Scientist: The target is riboflavin synthase: MFSGIVEGTGKARYSAGKLYVELPFEVKPGDSVAVNGACLTVVEFDGKTAVFDVGEETLKRTNLREARLVNLERALKLGDRLDGHIVTGHVDGTIRFITARRSGNTTWMAFEMPRERWGIAEKGSIALNGVSLTVARVEANRFWIQVIPYTLEVTNLGHLRPGDRVNYEIDVLARYVKRIMEAGV
The starting antibody Fv, numbered sequentially along each chain, is: VH: QVHLQQSGAELLRPGTSVKMSCKASGYTFTDYNYGWTKQRPGHGLEWIGDIFPELDIVNYNEKFKGKATLTADKSSSTAYMQFSSLTSEDSAIYYCARFDMLVVDRRLEYYWGQGTSVTVSS VL: DIILTQDELSNPVTSGESVSISCRSSKSLYLKGLGNQLNWFLQRPGQSPQLLIYLASKRASGVSDRFSGSGSGTDFTLEISRVKAEDVGVYYCQQSAKSPYTFGGGTKLEIK

This is the structural model for those sequences.
């Protein structure tokens, strides 16, 4: 479990089923780390670079094969503050970044709508590359988030270019509501 | 190519209103902000406000709030500015511009229209 | 409102010289994550303004490398090397850190 409050970024490279990531914090083999929002288990750590095994399903659902700079968060401990929302680390897929701009004192970023359109609601939560974000506007083919300047500095969201693929995770609460609705409760 | 075509010069009487247009071409109109700037002869530049048509968000310089009204028509790719209760101090050139920072790209594109001259005769 | 102050150039500039134009802000223009929110524009006689520099130091597309910007926080400078006749006009700094997005008073460049 994660909060979607990124602790930092690190350089990453994928090779032959393994992801190599420079970490800004200490870890041990067996620890869980969200890498662009994907929950991965540390295989090795040399004090700077961690090695993760990446399974085929995770690789298909995520941008980890091409990722060069990734957002990083360690798993929540009992008693930690949940400053974002509950992020499971199970990435649902990728969507493309469309554009960003300032309007007044806020920055707005647009992303293409995911397949799970039912999971995108105004004032609802979504995780993008592991960052907990509030959906501000919803359109037929895209949605908008508001981002404060600090988030752009400390996450890889500030490095996105139009057309870049980002990992997304639908809010787990929305997923449970959909399951309940399908069961006829 | 990005292009902003502004409406023609206006000669107006005090106490009336004017609505200026700014037609965008060469890109997706709704992806950007449109800003309006006043320039009086012998004076500098003064930001009036901007509009983000996609989300219908308008920001005003407080000095012009109630005086200026910014609107946009997505179907014609046109931004508008209406000035009310005209006085001689409103005689100026009014520029529209795509006034945005492409934040994540850290690249600013800034395209100005040719300006609309407004003269308020006493 | 953030006030931007630009000094006047004391004399017309000789063609081929370098010139520095200053802009001072009443408040810091640095935004964490976004950098120094200062733009430089040139308005040539009878023309619309043209963006030269943004984020204090980045040249806009198509702008000559003779133009460079520097500074941070509250003190900024536009440098123009090997000044040409086409550089004549009024140079404005503008802040985009906090609404209203104010301009400096302008600095007129003339060539003797």
């Amino acid at each position: 479990m994660f909060s979607g409050i990124v602790e930092g970024t690190g350089k990453a490279r994928y090779s032959a089923g393994k992801l190599y990531v420079e970490l800004p914090f200490e870890v041990k083999p067996g620890d869980s780390v969200a890498v662009n929002g994907a929950c991965l288990t540390v295989v090795e750590f040399d004090g700077k670079t961690a090695v993760f095994d990446v399974g085929e399903e995770t690789l298909k659902r995520t941008n980890l094969r091409e990722a060069r700079l990734v957002n990083l968060e360690r798993a929540l401990k009992l008693g930690d503050r949940l400053d974002g929302h509950i992020v499971t680390g199970h990435v649902d897929g990728t969507i493309r970044f469309i554009t960003a701009r300032r309007s007044g004192n806020t920055t707005w970023m647009a992303f293409e709508m995911p397949r799970e359109r039912w999971g995108i609601a105004e004032k609802g939560s979504i995780a993008l590359n592991g960052v907990s974000l509030t959906v501000a506007r919803v359109e037929a083919n895209r949605f908008w988030i508001q981002v404060i300047p600090y988030t752009l500095e400390v996450t890889n969201l500030g490095h996105l270019r139009p057309g870049d693929r980002v990992n997304y995770e639908i809010d787990v609460l929305a997923r449970y509501v959909k399951r309940i609705m399908e069961a006829g409760v | 190519q990005v292009h902003l075509q502004q409406s023609g010069a206006e000669l107006l009487r005090p106490g009336t209103s004017v609505k200026m247009s700014c037609k965008a071409s060469g890109y997706t109109f709704t992806d950007y902000n449109y800003g309006w700037t006043k320039q009086r002869p012998g004076h500098g530049l003064e930001w009036i406000g901007d509009i983000f048509p996609e989300l219908d968000i308008v920001n005003y310089n407080e000095k012009f709030k109630g005086k200026a009204t910014l609107t946009a028509d997505k179907s014609s790719s046109t931004a508008y500015m209406q000035f009310s209760s005209l006085t001689s101090e409103d005689s100026a050139i009014y520029y529209c511009a795509r006034f945005d920072m492409l934040v994540v790209d850290r690249r600013l594109e800034y395209y100005w229209g040719q300006g609309t001259s407004v003269t308020v005769s006493s | 409102d953030i006030i931007l102050t630009q000094d006047e150039l004391s004399n017309p500039v000789t063609s081929g010289e370098s010139v520095s134009i200053s802009c001072r802000s009443s408040k810091s223009l640095y935004l964490k994550g976004l950098g120094n929110q200062l733009n430089w524009f040139l308005q040539r006689p009878g023309q619309s303004p043209q963006l030269l520099i943004y984020l204090a130091s980045k040249r806009a597309s198509g702008v000559s490398d003779r133009f460079s910007g520097s500074g941070s926080g509250t003190d900024f400078t536009l440098e123009i090397s090997r000044v040409k006749a086409e550089d004549v006009g009024v140079y404005y700094c503008q802040q985009s850190a906090k609404s209203p997005y104010t301009f400096g008073g302008g600095t007129k460049l003339e060539i003797k």

Colleague: All structures are computed rather than measured, and every verdict on binding is a prediction from a modeled interface.

Scientist: What does heavy-chain L55R, in CDR-H2, do?

Colleague: Predicted affinity decreases. Leucine rests against target W108, R137 and W144, and arginine yields no reliable pose. A long, charged side chain probably suits this largely aromatic patch poorly.

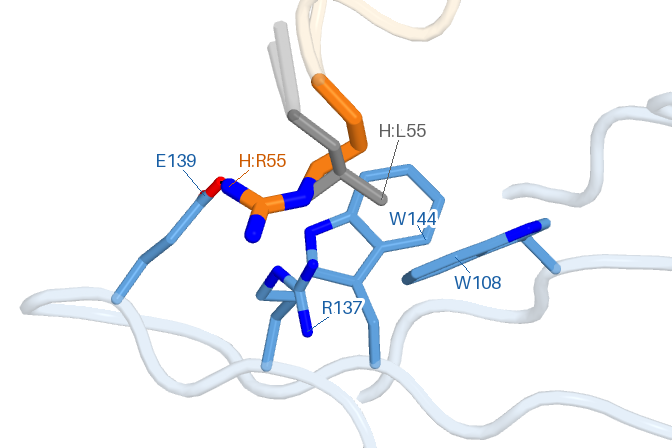
Heavy-chain L55R is shown with target W108, R137, E139 and W144, with the old side chain gray, the new one orange and target residues blue. In every panel, a dashed line is a polar contact in that particular model; a bond that most other predictions lack is treated as absent in the text.

Scientist: And heavy-chain V103I, in CDR-H3?

Colleague: It is a poorer predicted binder. Valine has no consistent target contact here, and the isoleucine model is too uncertain to show why an extra carbon matters.

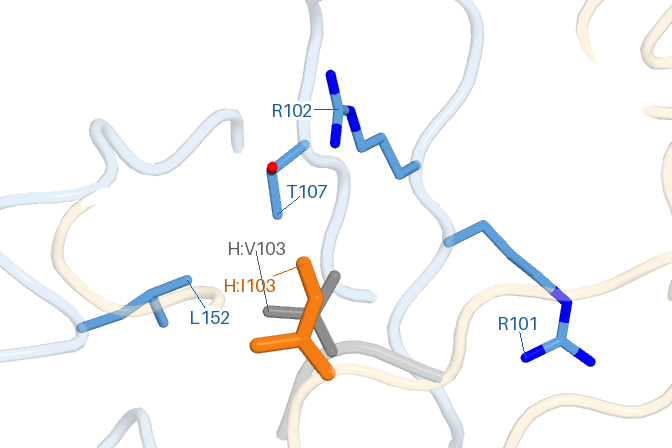
Heavy-chain V103I is shown with target R101, R102, T107 and L152.

Scientist: How does heavy-chain N33R, in CDR-H1, fare?

Colleague: It lowers predicted affinity. Asparagine only grazes target R101 and R102. The replacement gives no dependable pose, though a positive charge beside those arginines could be repelled.

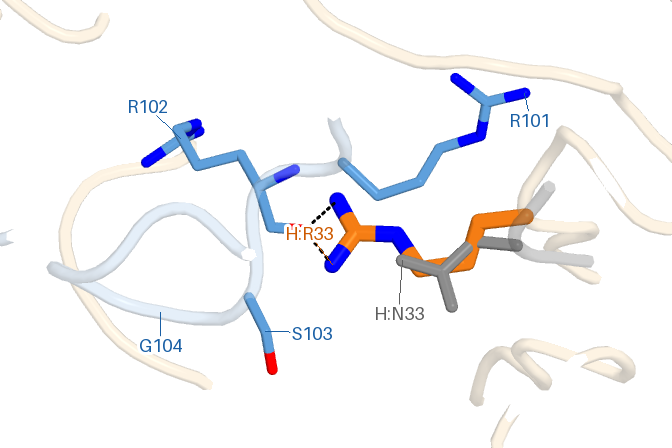
Heavy-chain N33R is shown with target R101, R102, S103 and G104.

Scientist: What about light-chain G33M, in CDR-L1?

Colleague: Predicted affinity increases, and this becomes the baseline. Glycine hardly reaches target P149, L152 and E153, whereas methionine lies against target H159. Heavy-chain M101 also gains a backbone-to-backbone hydrogen bond with target R102, and heavy-chain V104 meets target P162. The benefit may come from both added surface and a shifted fit.

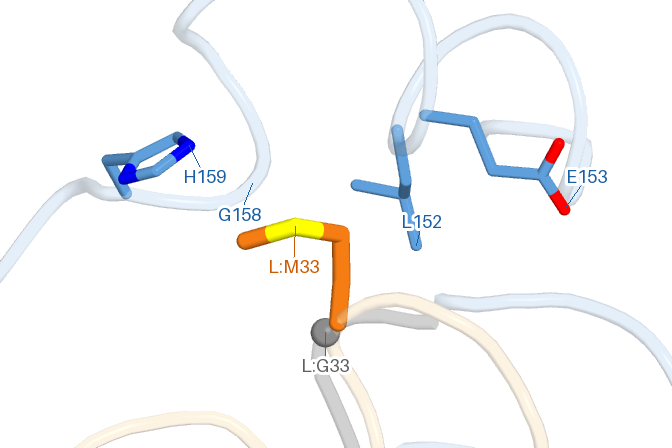
Light-chain G33M is shown with target L152, E153, G158 and H159, with the old binder overlaid on the new pose.

Scientist: What happens with heavy-chain D100Q, in CDR-H3?

Colleague: This candidate is a far better predicted binder and is carried forward. Aspartate forms a salt bridge with target R101, which neutral glutamine only brushes. That arginine now hydrogen-bonds to heavy-chain N33 and the heavy-chain T30 backbone, while heavy-chain F52 gains contact with target W108. Giving up the charge pair may let the arginine settle among other partners.

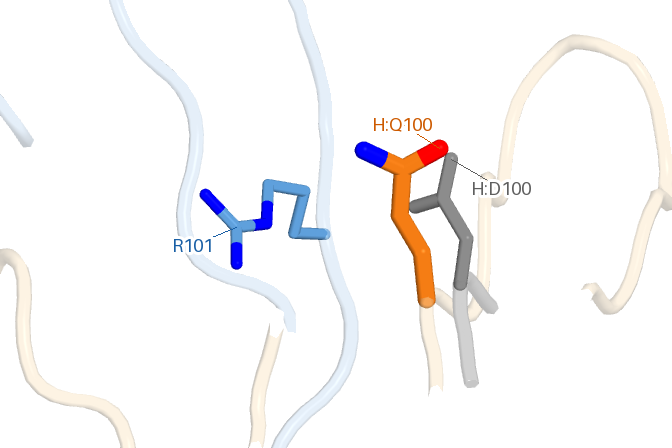
Heavy-chain D100Q is shown with target R101.

Scientist: And heavy-chain L55I/M101W/V103E, across CDR-H2 and CDR-H3?

Colleague: Predicted affinity falls. Isoleucine keeps leucine's contacts. Tryptophan still touches target R102 but loses methionine's backbone hydrogen bond to it. In this baseline, heavy-chain V103 pairs backbones with target A100 and nestles against target A100, R101, R102 and T107, while glutamate holds none of these. Disrupted pairing with the target strand is a plausible cause, but no single replacement can be blamed.

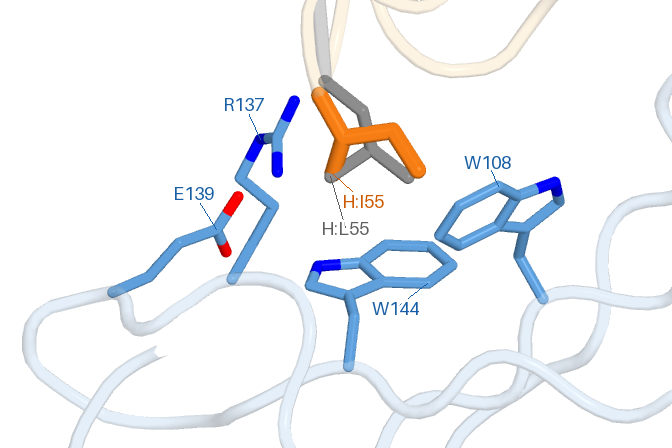
Heavy-chain L55I is shown with target W108, R137, E139 and W144.

Scientist: What does heavy-chain F52W, in CDR-H2, do?

Colleague: It raises predicted affinity and gives us a new baseline. Both rings contact target R101, S103, W108 and W144, but the larger indole probably covers this arginine and aromatic surface more fully. Heavy-chain L55 adds contact with target E139, and heavy-chain L102 with target R101, although the heavy-chain T30 hydrogen bond disappears.

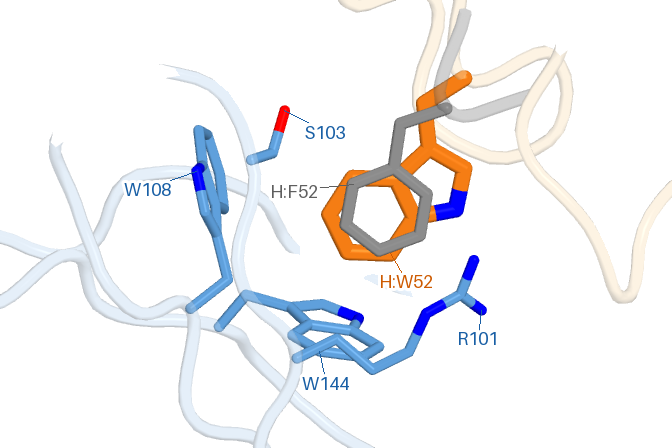
Heavy-chain F52W is shown with target R101, S103, W108 and W144.

Scientist: How about heavy-chain L102I/V104W in CDR-H3, with light-chain L34I in CDR-L1?

Colleague: The combination is a poorer predicted binder. Heavy-chain I102 loses leucine's contact with target R101. Heavy-chain W104 keeps target P162 and hydrogen-bonds to target T99, but gives up valine's contact with target F97. Light-chain I34 moves from target L152 to R102. The new hydrogen bond may not repay the lost packing, though the effects cannot be separated.

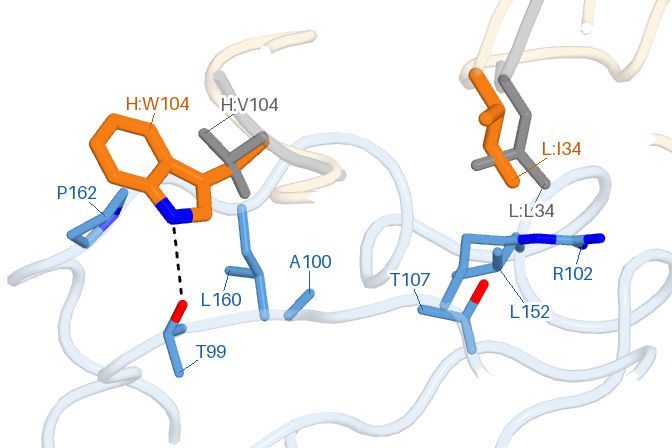
Heavy-chain V104W and light-chain L34I are shown with target T99, A100, R102, T107, L152, L160 and P162.

Scientist: And heavy-chain V103T?

Colleague: Predicted affinity is about the same, so valine stays. Threonine, similar in shape, preserves the backbone bond to target A100 and contact with target R101 and R102, while packing less against target A100 and T107. Compact shape may matter more here than strict hydrophobicity.

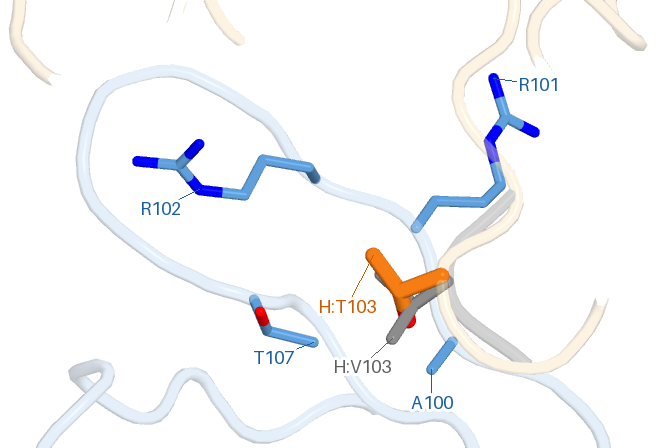
Heavy-chain V103T is shown with target A100, R101, R102 and T107.

Scientist: What about light-chain M33T?

Colleague: There is little change in predicted affinity, and methionine is kept. It spans target L152, G158 and H159, while threonine touches only target G158. Methionine's long reach therefore seems dispensable, and having a side chain in place of glycine may be what counts.

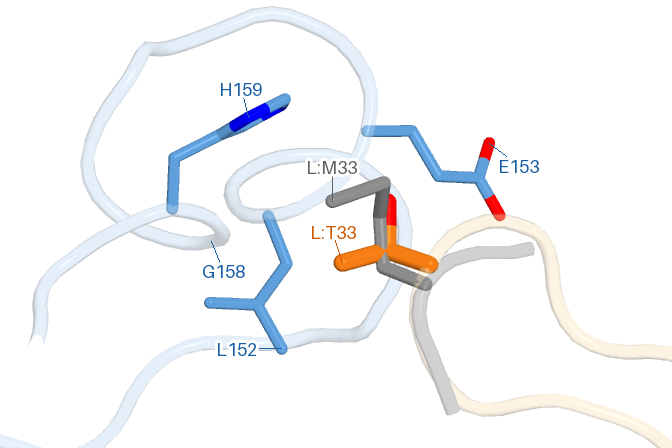
Light-chain M33T is shown with target L152, E153, G158 and H159.

Scientist: How does heavy-chain Y32G/L55R/D56F, in CDR-H1 and CDR-H2, fare?

Colleague: Predicted affinity drops sharply. Glycine, like tyrosine, only skims target R101, and phenylalanine loses aspartate's faint contact with target R137. Arginine forms a salt bridge with target E139, but sits near the positive target R142 and abandons target W108 and R137. Heavy-chain E54 loses its salt bridge to target R142, and heavy-chain M101 its backbone bond. Since L55R alone was unfavorable earlier, it probably contributes.

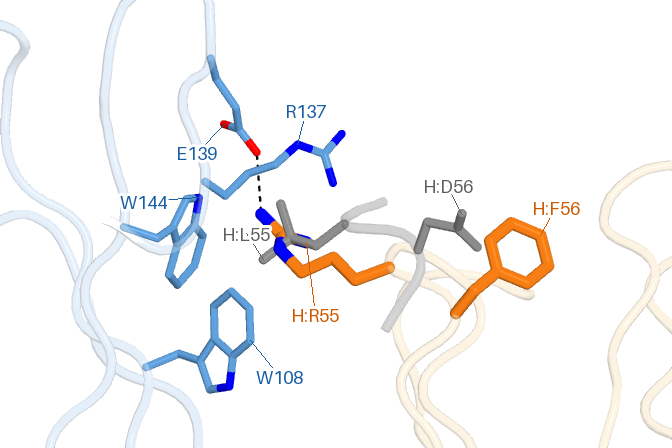
Heavy-chain L55R/D56F is shown with target W108, R137, E139 and W144.

Scientist: And heavy-chain L55M?

Colleague: This is a poorer predicted binder. Methionine retains target W108, R137 and W144, but loses contact with target E139 and the backbone hydrogen bond to target R137. The heavy-chain E54 salt bridge and the heavy-chain M101 contacts with target R102 also go. Hydrophobicity alone appears insufficient here.

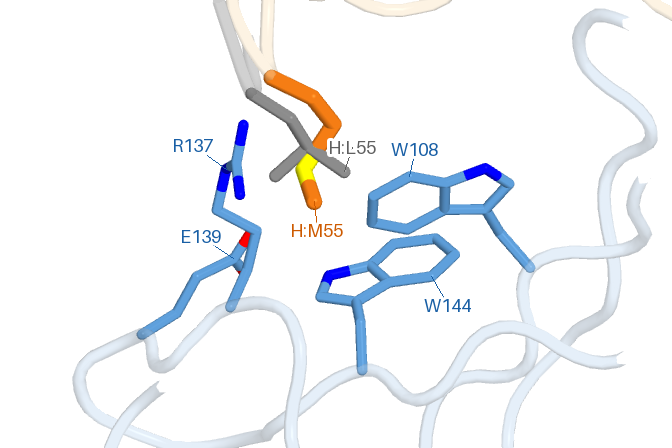
Heavy-chain L55M is shown with target W108, R137, E139 and W144.

Scientist: What happens with heavy-chain W52M/L102E/V104W?

Colleague: Predicted affinity decreases greatly. Methionine keeps target R101 and W108 but lets go of target S103 and W144. Glutamate finds no stable partner where leucine lay against target R101, despite their opposite charges. The new tryptophan keeps target P162 and trades target F97 for R161. Packing losses at all these sites could share the cost.

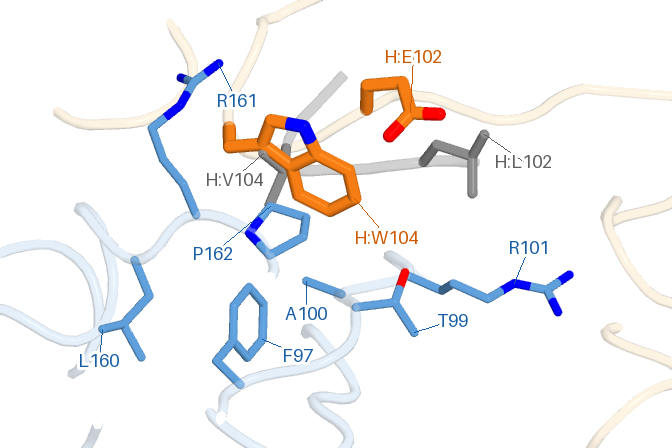
Heavy-chain L102E/V104W is shown with target F97, T99, A100, R101, L160, R161 and P162.

Scientist: What does heavy-chain L55V do?

Colleague: It reduces predicted affinity. Valine keeps the backbone bond to target R137 and contact with target W144, but no longer lies against target W108, R137 or E139. It is probably too short to cover leucine's patch.

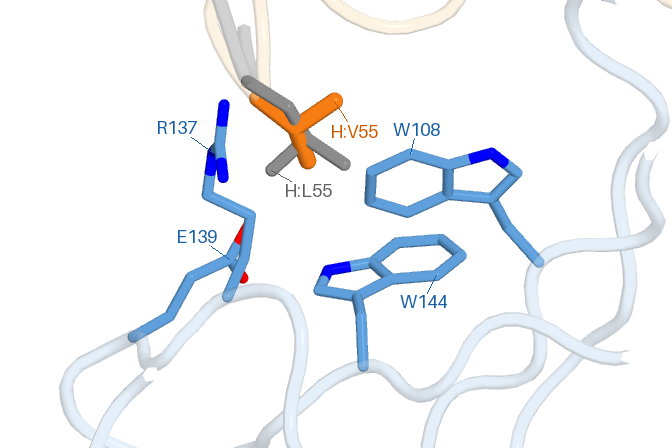
Heavy-chain L55V is shown with target W108, R137, E139 and W144.

Scientist: And heavy-chain I57F, in CDR-H2?

Colleague: Predicted binding is essentially unchanged, and the baseline stands. Either side chain leans on target W108, so a ring seems to offer nothing extra. Target R102 exchanges a hydrogen bond with light-chain Q37 for one with the light-chain A97 backbone.

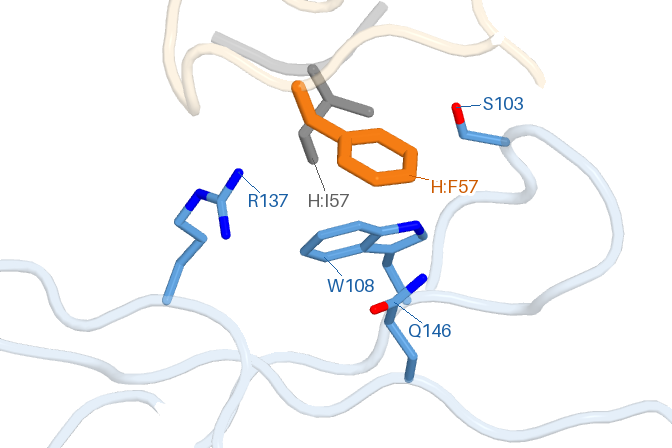
Heavy-chain I57F is shown with target S103, W108, R137 and Q146.

Scientist: How about heavy-chain I57Y/V104I with light-chain S99R, in CDR-L3?

Colleague: Predicted affinity stays level, so these replacements are not kept. Tyrosine adds contact with target S103, and isoleucine with target A100. Arginine retains serine's backbone bond to target N105 and lies against target G104 and N105. However, light-chain Q37 and S96 lose hydrogen bonds to target R102, so gains and losses may cancel.

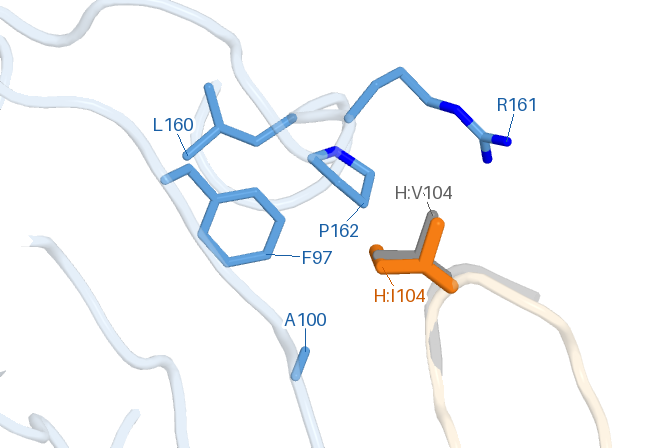
Heavy-chain V104I is shown with target F97, A100, L160, R161 and P162.

Scientist: And heavy-chain I57V with light-chain A97L/S99T, in CDR-L3?

Colleague: This is a better predicted binder and becomes the baseline. Valine still contacts target W108. Where alanine hardly touched the target, leucine's backbone hydrogen-bonds to target R102, though the light-chain Q37 bond is lost. Threonine keeps serine's backbone bond to target N105, adds a side-chain hydrogen bond to it, and fits against target G104 and N105. The heavy-chain D56 backbone also bonds to target R137. A closer fit to the target loop may help, but no replacement earns the credit alone.

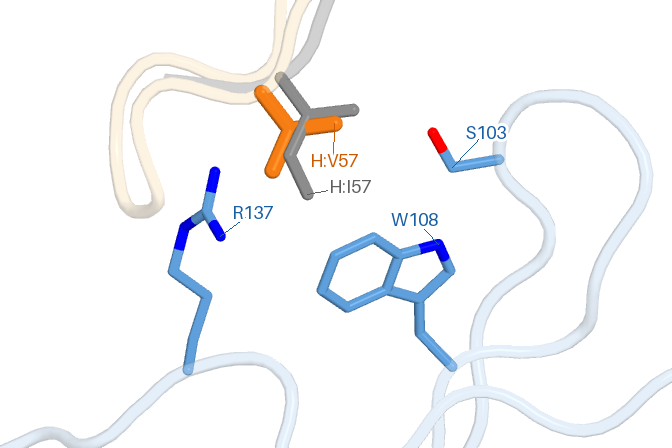
Heavy-chain I57V is shown with target S103, W108 and R137.

Scientist: Which design is best overall?

Colleague: That candidate, with heavy-chain F52W/I57V/D100Q and light-chain G33M/A97L/S99T. It is a far better predicted binder than the start, and its interface is modeled with confidence. Its sequence is: VH: QVHLQQSGAELLRPGTSVKMSCKASGYTFTDYNYGWTKQRPGHGLEWIGDIWPELDVVNYNEKFKGKATLTADKSSSTAYMQFSSLTSEDSAIYYCARFQMLVVDRRLEYYWGQGTSVTVSS VL: DIILTQDELSNPVTSGESVSISCRSSKSLYLKMLGNQLNWFLQRPGQSPQLLIYLASKRASGVSDRFSGSGSGTDFTLEISRVKAEDVGVYYCQQSLKTPYTFGGGTKLEIK

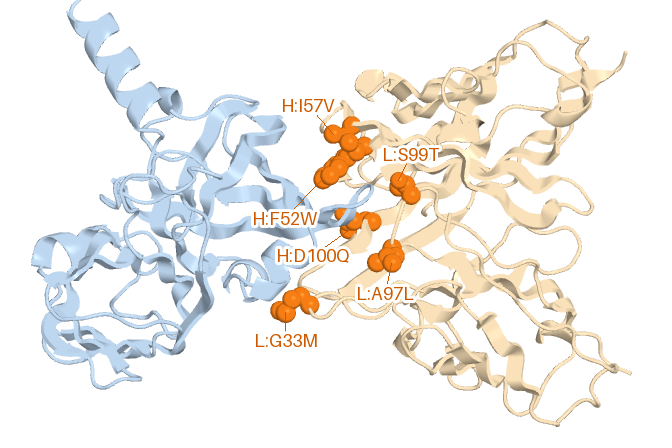
The final complex is shown with the target pale blue, the binder pale orange and side chains that differ from the start as orange spheres.

Scientist: What does this target want from a binder?

Colleague: The predictions favor close packing and backbone hydrogen bonds along target A100 to N105 and the neighboring W108 and W144. On the heavy chain, that means a large aromatic at 52, leucine at 55, and neutral glutamine over aspartate at 100, with N33 bonding to target R101. Heavy-chain M101 and a compact valine or threonine at 103 pair with the target strand, while heavy-chain E54 meets target R142. Heavy-chain 57 tolerates varied hydrophobic side chains, and a modest aliphatic one at 104 covers target F97 and P162.

On the light chain, they favor methionine or threonine over glycine at 33, beside the target helices. Light-chain L97 and T99 hold target R102 to N105, though their support comes only from a combination.

The predictions argue against arginine at heavy-chain 33 or 55, and against methionine or valine at 55. Isoleucine at heavy-chain 103 fares poorly on the starting design. Glutamate at heavy-chain 102 or 103 and tryptophan at 101 or 104 are suspect, having appeared only in combinations with lower predicted affinity.